Side-chain changes in a minibinder against a Pseudomonas peptidase inhibitor I78 family protein

The starting design is a 94-residue minibinder that lays its second strand along a loop of the target, a peptidase inhibitor I78 family protein from Pseudomonas. All structures and binding effects described here are predicted, not measured.

Target sequence: MREDGPAHVGPSNFNRKNTMTNEEVLRTLAHLVGTPYAPALKDTIRTLTGRTRVVGPNEMCTREYDVERIQIKAGADLLIQGFDFN

Starting binder sequence: SRILAAARLLRNASKNDPDFANHHKAAEALIAKAEGSTADTLTVTTEASGKSKYSDVEMNPGYDEDGKPMRFRLDSVFDKKKNTYTHTLRLLPQ

Predicted structure:
């Protein structure tokens, strides 16, 4: 099996962070609705969205407002119902 | 009891997280006090492991043993002179 190292894409001119809007985050994560939550999903969401602050179900949420913080909402069955930003 | 359930959820959420070490200590004390209690509010005072990075927290969503939604918060006040936290666990209406 041949696996290339890091791609030698031409020079990146990214002078800015890739910042997803909350609407884009919802679209990116929409496929997770109805699937089971597991703690490893938090890192997956961080990678997919570029957001660092992700709160899972049944985790503490600090009370300051943070429009970029993703809250994973799940039922008692731990099936994901959606995502909030606060 | 619901307040015991809330204290247990808080313990699980704070376990092994250094940012919430004082909250975890609070949860352990609250569980002991909550056994047999029907109160909607409990307060404990604990020795501090330094001042926490975060103070007040809410668990959302939280669920009781029947799987019904349960909201609660923990409010924490640091006393620098005594190096203690006073924590108040409150069940919140839906």
């Amino acid at each position: 099996m041949r696996e290339d190292g890091p791609a030698h894409v031409g020079p990146s001119n990214f002078n800015r962070k890739n910042t997803m809007t909350n609407e884009e985050v919802l679209r990116t994560l929409a496929h997770l609705v109805g699937t089971p939550y597991a703690p490893a999903l938090k890192d997956t969401i961080r990678t997919l969205t570029g957001r660092t602050r992700v709160v899972g179900p049944n985790e503490m949420c600090t009370r300051e407002y943070d429009v970029e913080r993703i809250q994973i909402k799940a039922g008692a069955d731990l099936l994901i119902q959606g995502f909030d930003f606060n | 009891s619901r307040i015991l359930a809330a204290a247990r959820l808080l313990r699980n959420a704070s376990k092994n997280d250094p940012d919430f070490a004082n909250h975890h200590k609070a949860a352990e004390a609250l569980i002991a006090k909550a056994e047999g209690s029907t109160a909607d509010t409990l307060t404990v005072t604990t020795e501090a492991s330094g001042k926490s990075k975060y103070s007040d927290v809410e668990m959302n969503p939280g669920y009781d043993e029947d799987g019904k939604p349960m909201r609660f918060r923990l409010d924490s006040v640091f006393d620098k002179k005594k190096n203690t936290y006073t924590h108040t666990l409150r069940l919140l209406p839906q």

Binder Asp56, Glu58 and Pro61 form backbone hydrogen bonds with target Arg63, Cys61 and Asn58, respectively. Binder Leu10, Ser14, Phe20, Val57 and Met59 gather around target Met60, while binder Tyr63 reaches target Ala74, Gly75 and Ala76. Each mutant is built on and compared with the current lead, initially this design.

If F20T/E58Y is made, the binder is predicted to bind worse. Binder Phe20 originally touches target Met60 and Thr62, and the mutant cannot be placed reliably. Threonine may cover that patch poorly, but the two changes are not separated here.

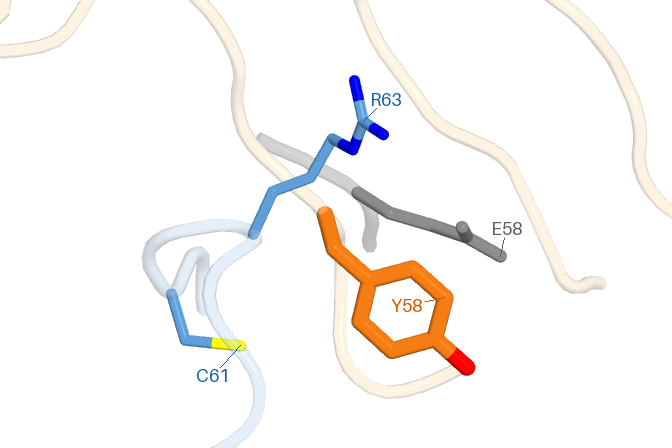
E58Y near target Cys61 and Arg63, with the old side chain gray, the new one orange and target residues blue. Only one of the repeated predictions is pictured each time, with dashes for its possible hydrogen bonds; a bond that most other predictions lack is treated as absent in the text.

Against the target, M59Q makes for a much worse predicted binder. Binder Met59, in the second strand, lies against target Asn58, Glu59 and Met60. Glutamine is similar in length but polar, and leaves the binding mode uncertain, suggesting that nonpolar packing matters here.

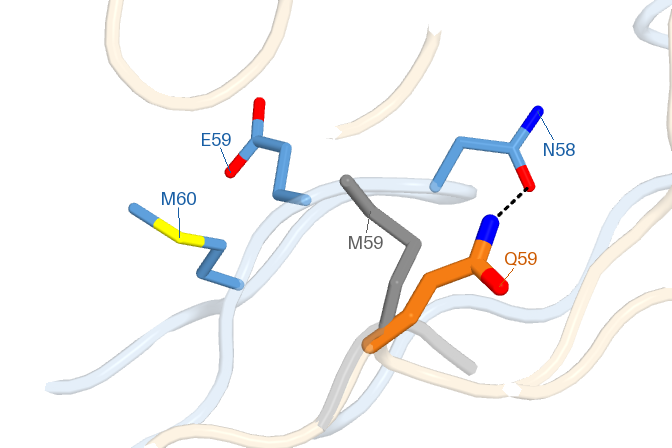
M59Q beside target Asn58, Glu59 and Met60.

The model suggests that R8K leaves affinity about where it was. This first-helix position keeps its positive charge, and neither side chain makes lasting contact with the target.

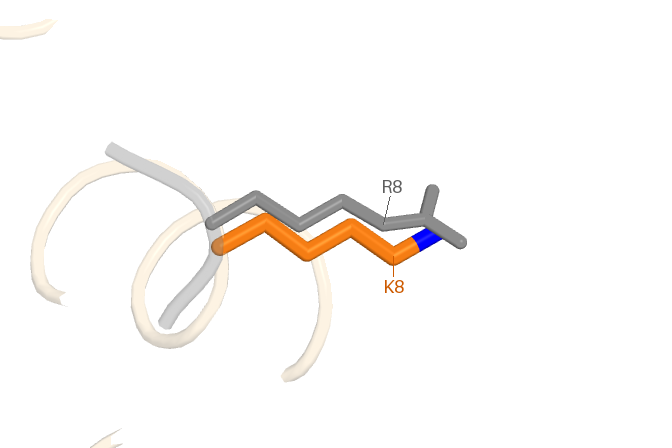
R8K, with no target residue near enough to draw.

V57Y/M59T is expected to yield a looser binder. Both second-strand residues normally touch target Met60, and no dependable complex emerges once they are replaced. Tyrosine may crowd the site, or threonine may fall short of it.

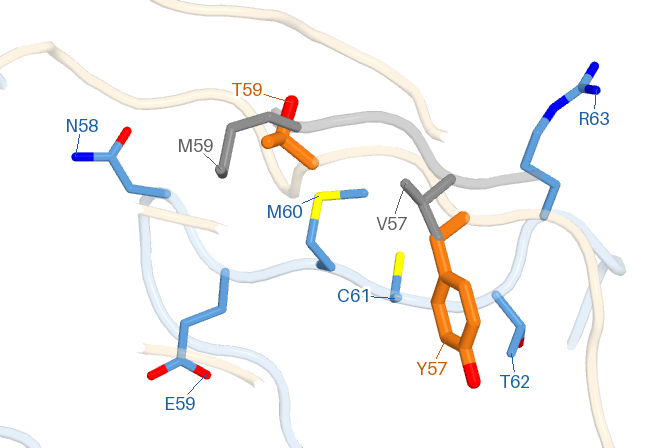
V57Y/M59T along target residues Asn58 through Arg63.

If P61I is made, predicted binding improves greatly, and this mutant becomes the current lead. The loop position gives up its backbone hydrogen bond to target Asn58, and isoleucine finds no steady partner. Elsewhere, binder Asp56 gains a salt bridge to target Arg63, binder Tyr54 meets target Glu64, and binder Ala13 takes over from Leu10 and Ser14 against target Met60. Removing the rigid proline may let the interface settle differently.

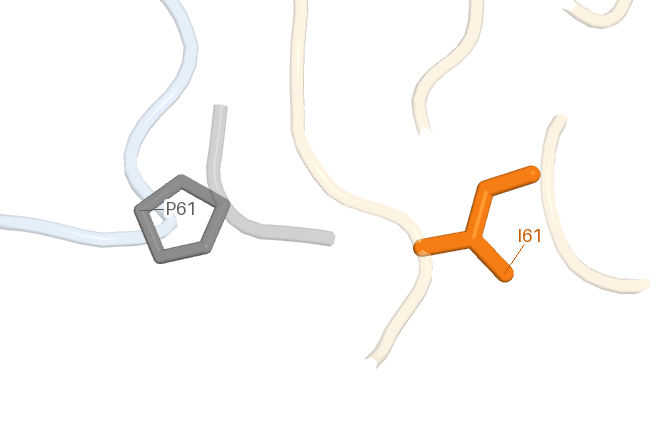
P61I, with the old binder laid onto the new pose and no target residue near enough to draw.

L10A makes for a much worse binder in the model. Leucine and alanine at this first-helix position both only graze target Met60, so direct contact does not explain the drop. Distant losses may contribute, including the salt bridge from binder Asp56 and the contact of binder Phe20 with target Thr62.

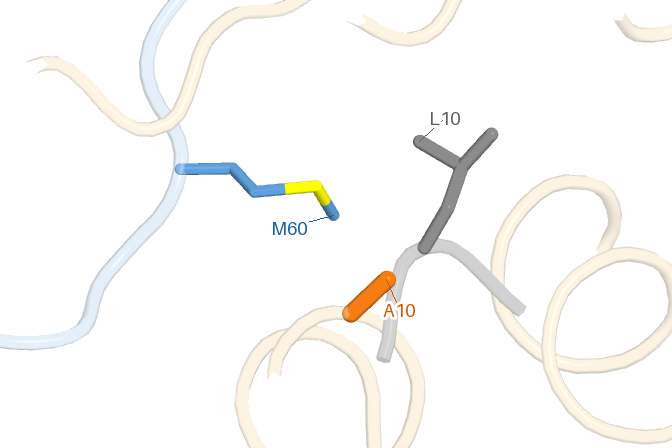
L10A near target Met60.

The model suggests that Y63E leaves affinity far lower than before. In the current lead, this third-strand tyrosine hydrogen-bonds to target Asn58 and rests on target Gly75 and Ala76. With glutamate the pose is uncertain, plausibly because a charged group cannot replace a broad ring over such small residues.

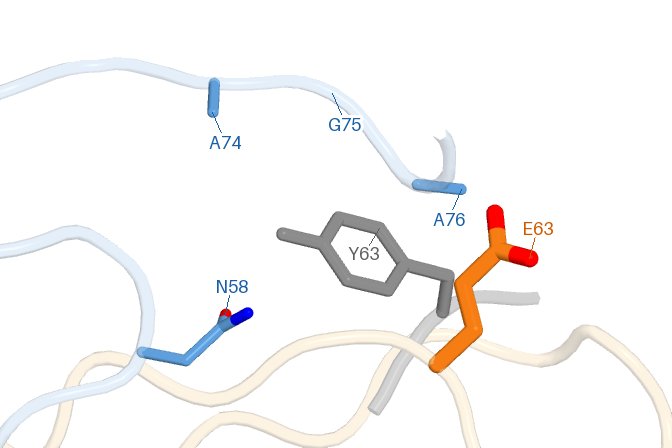
Y63E laid onto the earlier design's pose, with target Asn58, Ala74, Gly75 and Ala76.

D56S, applied to this binder, yields much looser predicted binding. Serine preserves the second strand's backbone hydrogen bond to target Arg63 but loses the salt bridge, and binder Arg73 also loses touch with that residue. The negative charge appears to supply something that backbone pairing cannot.

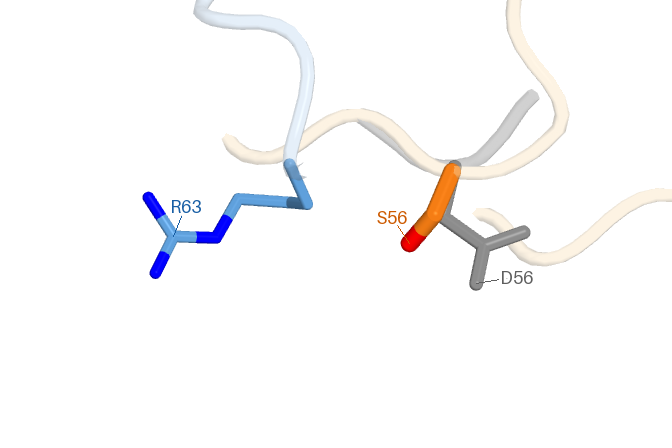
D56S beside target Arg63.

If E58Y/I61Q is made, the binder is expected to bind better, and both changes are carried forward. Binder Tyr58 forfeits glutamate's salt bridge to target Arg63, but keeps the backbone pairing and lies against target Cys61 and Arg63. Binder Gln61 restores the backbone bond to target Asn58, touches target Pro57 and Lys73, and hydrogen-bonds to the backbone of target Ile72 and Ala74. An amide suits exposed backbone because it both donates and accepts hydrogen bonds, although neither change can be credited alone.

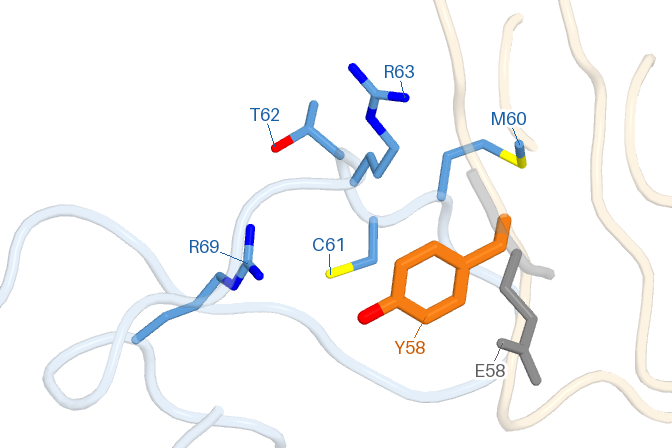
E58Y among target Met60, Cys61, Thr62, Arg63 and Arg69.

Against the target, L10A/K68E makes for a better predicted binder, which becomes the current lead. Alanine retains little of leucine's contact with target Met60, and binder position 68, in the fourth strand, has no steady target partner before or after. The benefit seems indirect: binder Asp75 gains a salt bridge to target Arg63, binder Arg73 touches that same residue, and binder Val57 meets target Cys61. Since L10A alone was harmful earlier, its effect may depend on K68E or on the intervening changes.

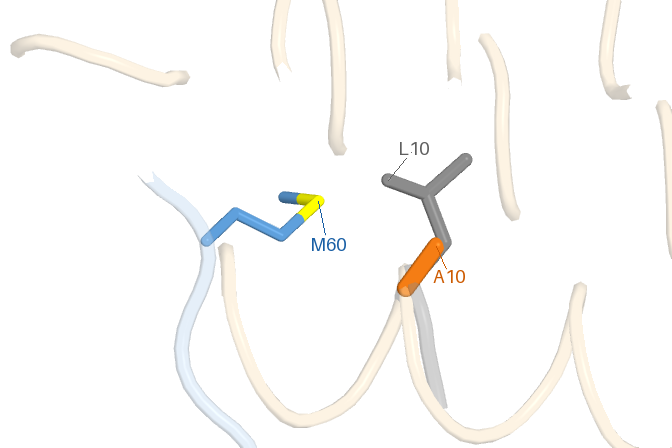
L10A beside target Met60.

The model puts affinity far lower after Y58F/Y63R. Binder Phe58 keeps its backbone bond but no longer lies against target Cys61 and Thr62. The new binder Arg63 retains most of tyrosine's contacts and adds a hydrogen bond to target Gln81, while binder Gln61 loses target Pro57 and Ile72. The added bond apparently fails to offset these losses, and either change could be responsible.

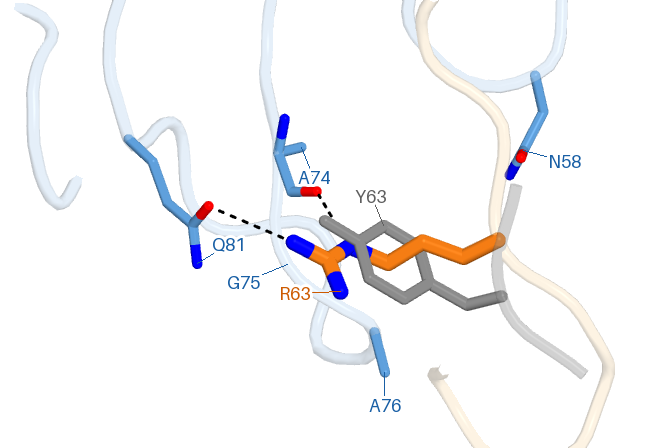
Y63R with target Asn58, Ala74, Gly75, Ala76 and Gln81.

A10R/Q61D is computed to yield a far looser binder, with no well-defined placement. Aspartate is shorter than binder Gln61, and its side chain cannot donate hydrogen bonds to the backbone of target Ile72 or Ala74. Arginine may also bring unwelcome bulk and charge near target Met60.

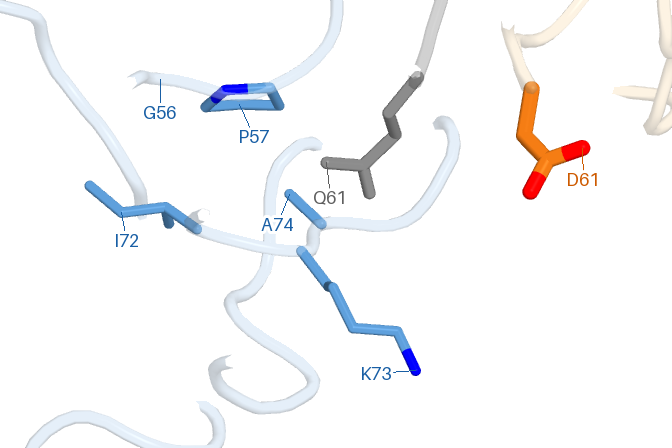
Q61D with target Gly56, Pro57, Ile72, Lys73 and Ala74.

If M59Y is made, predicted binding is much worse. Tyrosine adds hydrogen bonds to target Asn58, but both it and binder Phe72 lose contact with target Met60, and binder Gln61 loses target Pro57 and Ile72. Together with M59Q, this suggests a need for a flexible, nonpolar side chain.

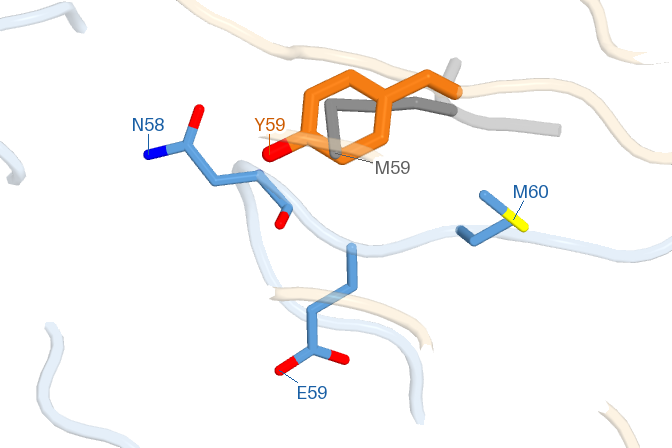
M59Y beside target Asn58, Glu59 and Met60.

A13E/Y63D makes for a far worse modelled binder, whose position on the target is unresolved. First-helix Ala13 had touched target Met60, and binder Tyr63 had covered target Ala74 through Ala76. Burying a carboxylate at either site is probably costly.

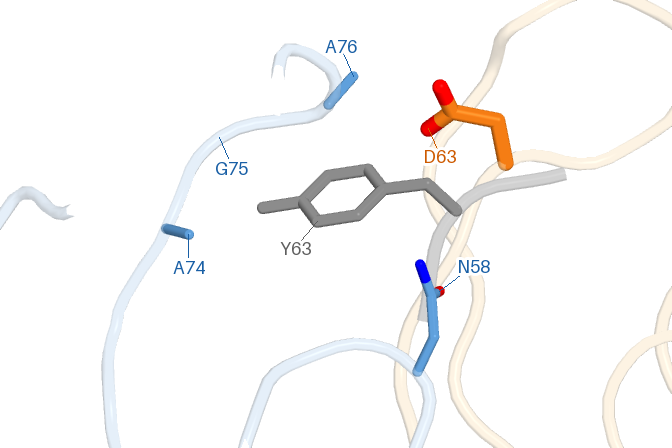
Y63D laid onto the earlier design's pose, with target Asn58, Ala74, Gly75 and Ala76.

The model suggests that R73D leaves affinity lower than before. This fourth-strand change replaces a like-charge pairing with target Arg63 by a salt bridge. That looks favorable, so the contacts do not explain the result.

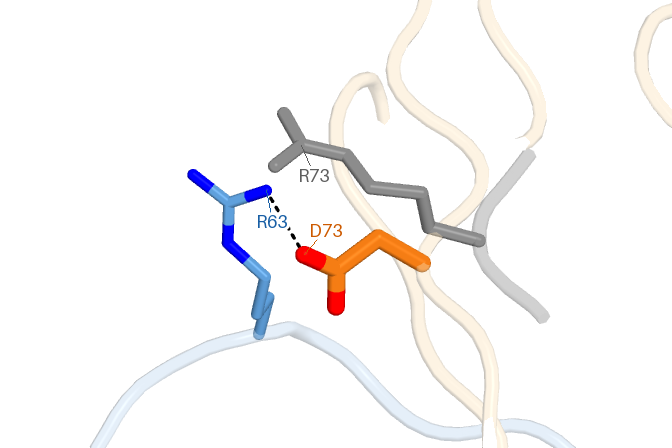
R73D beside target Arg63.

D56Q/Y63S, applied to the current lead, yields a far looser predicted binder with no reliable pose. Glutamine lacks the charge that paired with target Arg63, and serine lacks the ring that covered target Ala74 through Ala76. Earlier single changes suggest that both losses could matter.

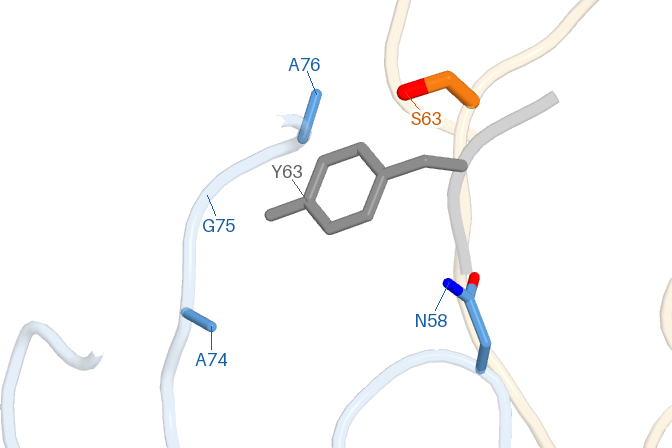
Y63S laid onto the earlier design's pose, with target Asn58, Ala74, Gly75 and Ala76.

The best design overall carries L10A/E58Y/P61Q/K68E relative to the start. It is predicted to bind far better than the starting design, through a confidently modelled interface.

Final binder sequence: SRILAAARLARNASKNDPDFANHHKAAEALIAKAEGSTADTLTVTTEASGKSKYSDVYMNQGYDEDGEPMRFRLDSVFDKKKNTYTHTLRLLPQ

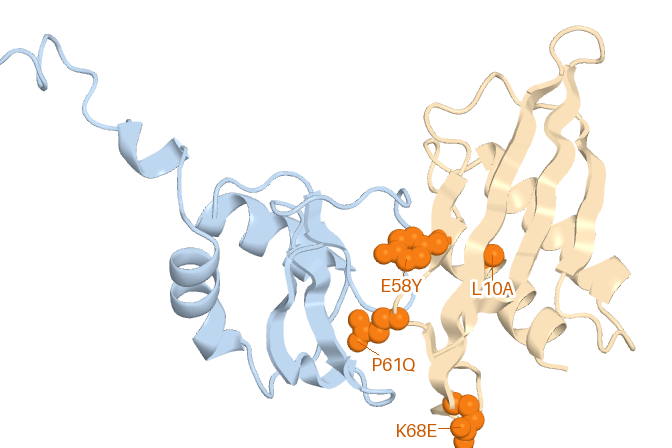
The final complex, with the target pale blue, the binder pale orange and side chains that differ from the start as orange spheres.

The predictions favor a binder strand paired with the target loop from Asn58 to Arg63. Around target Met60 they favor nonpolar side chains, notably flexible binder Met59, accompanied by Ala13, Phe20, Val57 and Phe72. Target Arg63 is best met by an acidic residue at binder position 56, with binder Asp75, Tyr58 and Arg73 alongside. Toward target Ile72 through Ala76, they favor a neutral amide at binder position 61, seen only together with Tyr58, and a tyrosine ring at binder position 63.

On the binder, the predictions argue against proline at 61, polar replacements at 59, removing the charge at 56, reversing it at 73, and charged or small residues at 63. An added hydrogen bond or salt bridge does not by itself ensure tighter predicted binding, particularly when existing packing is lost.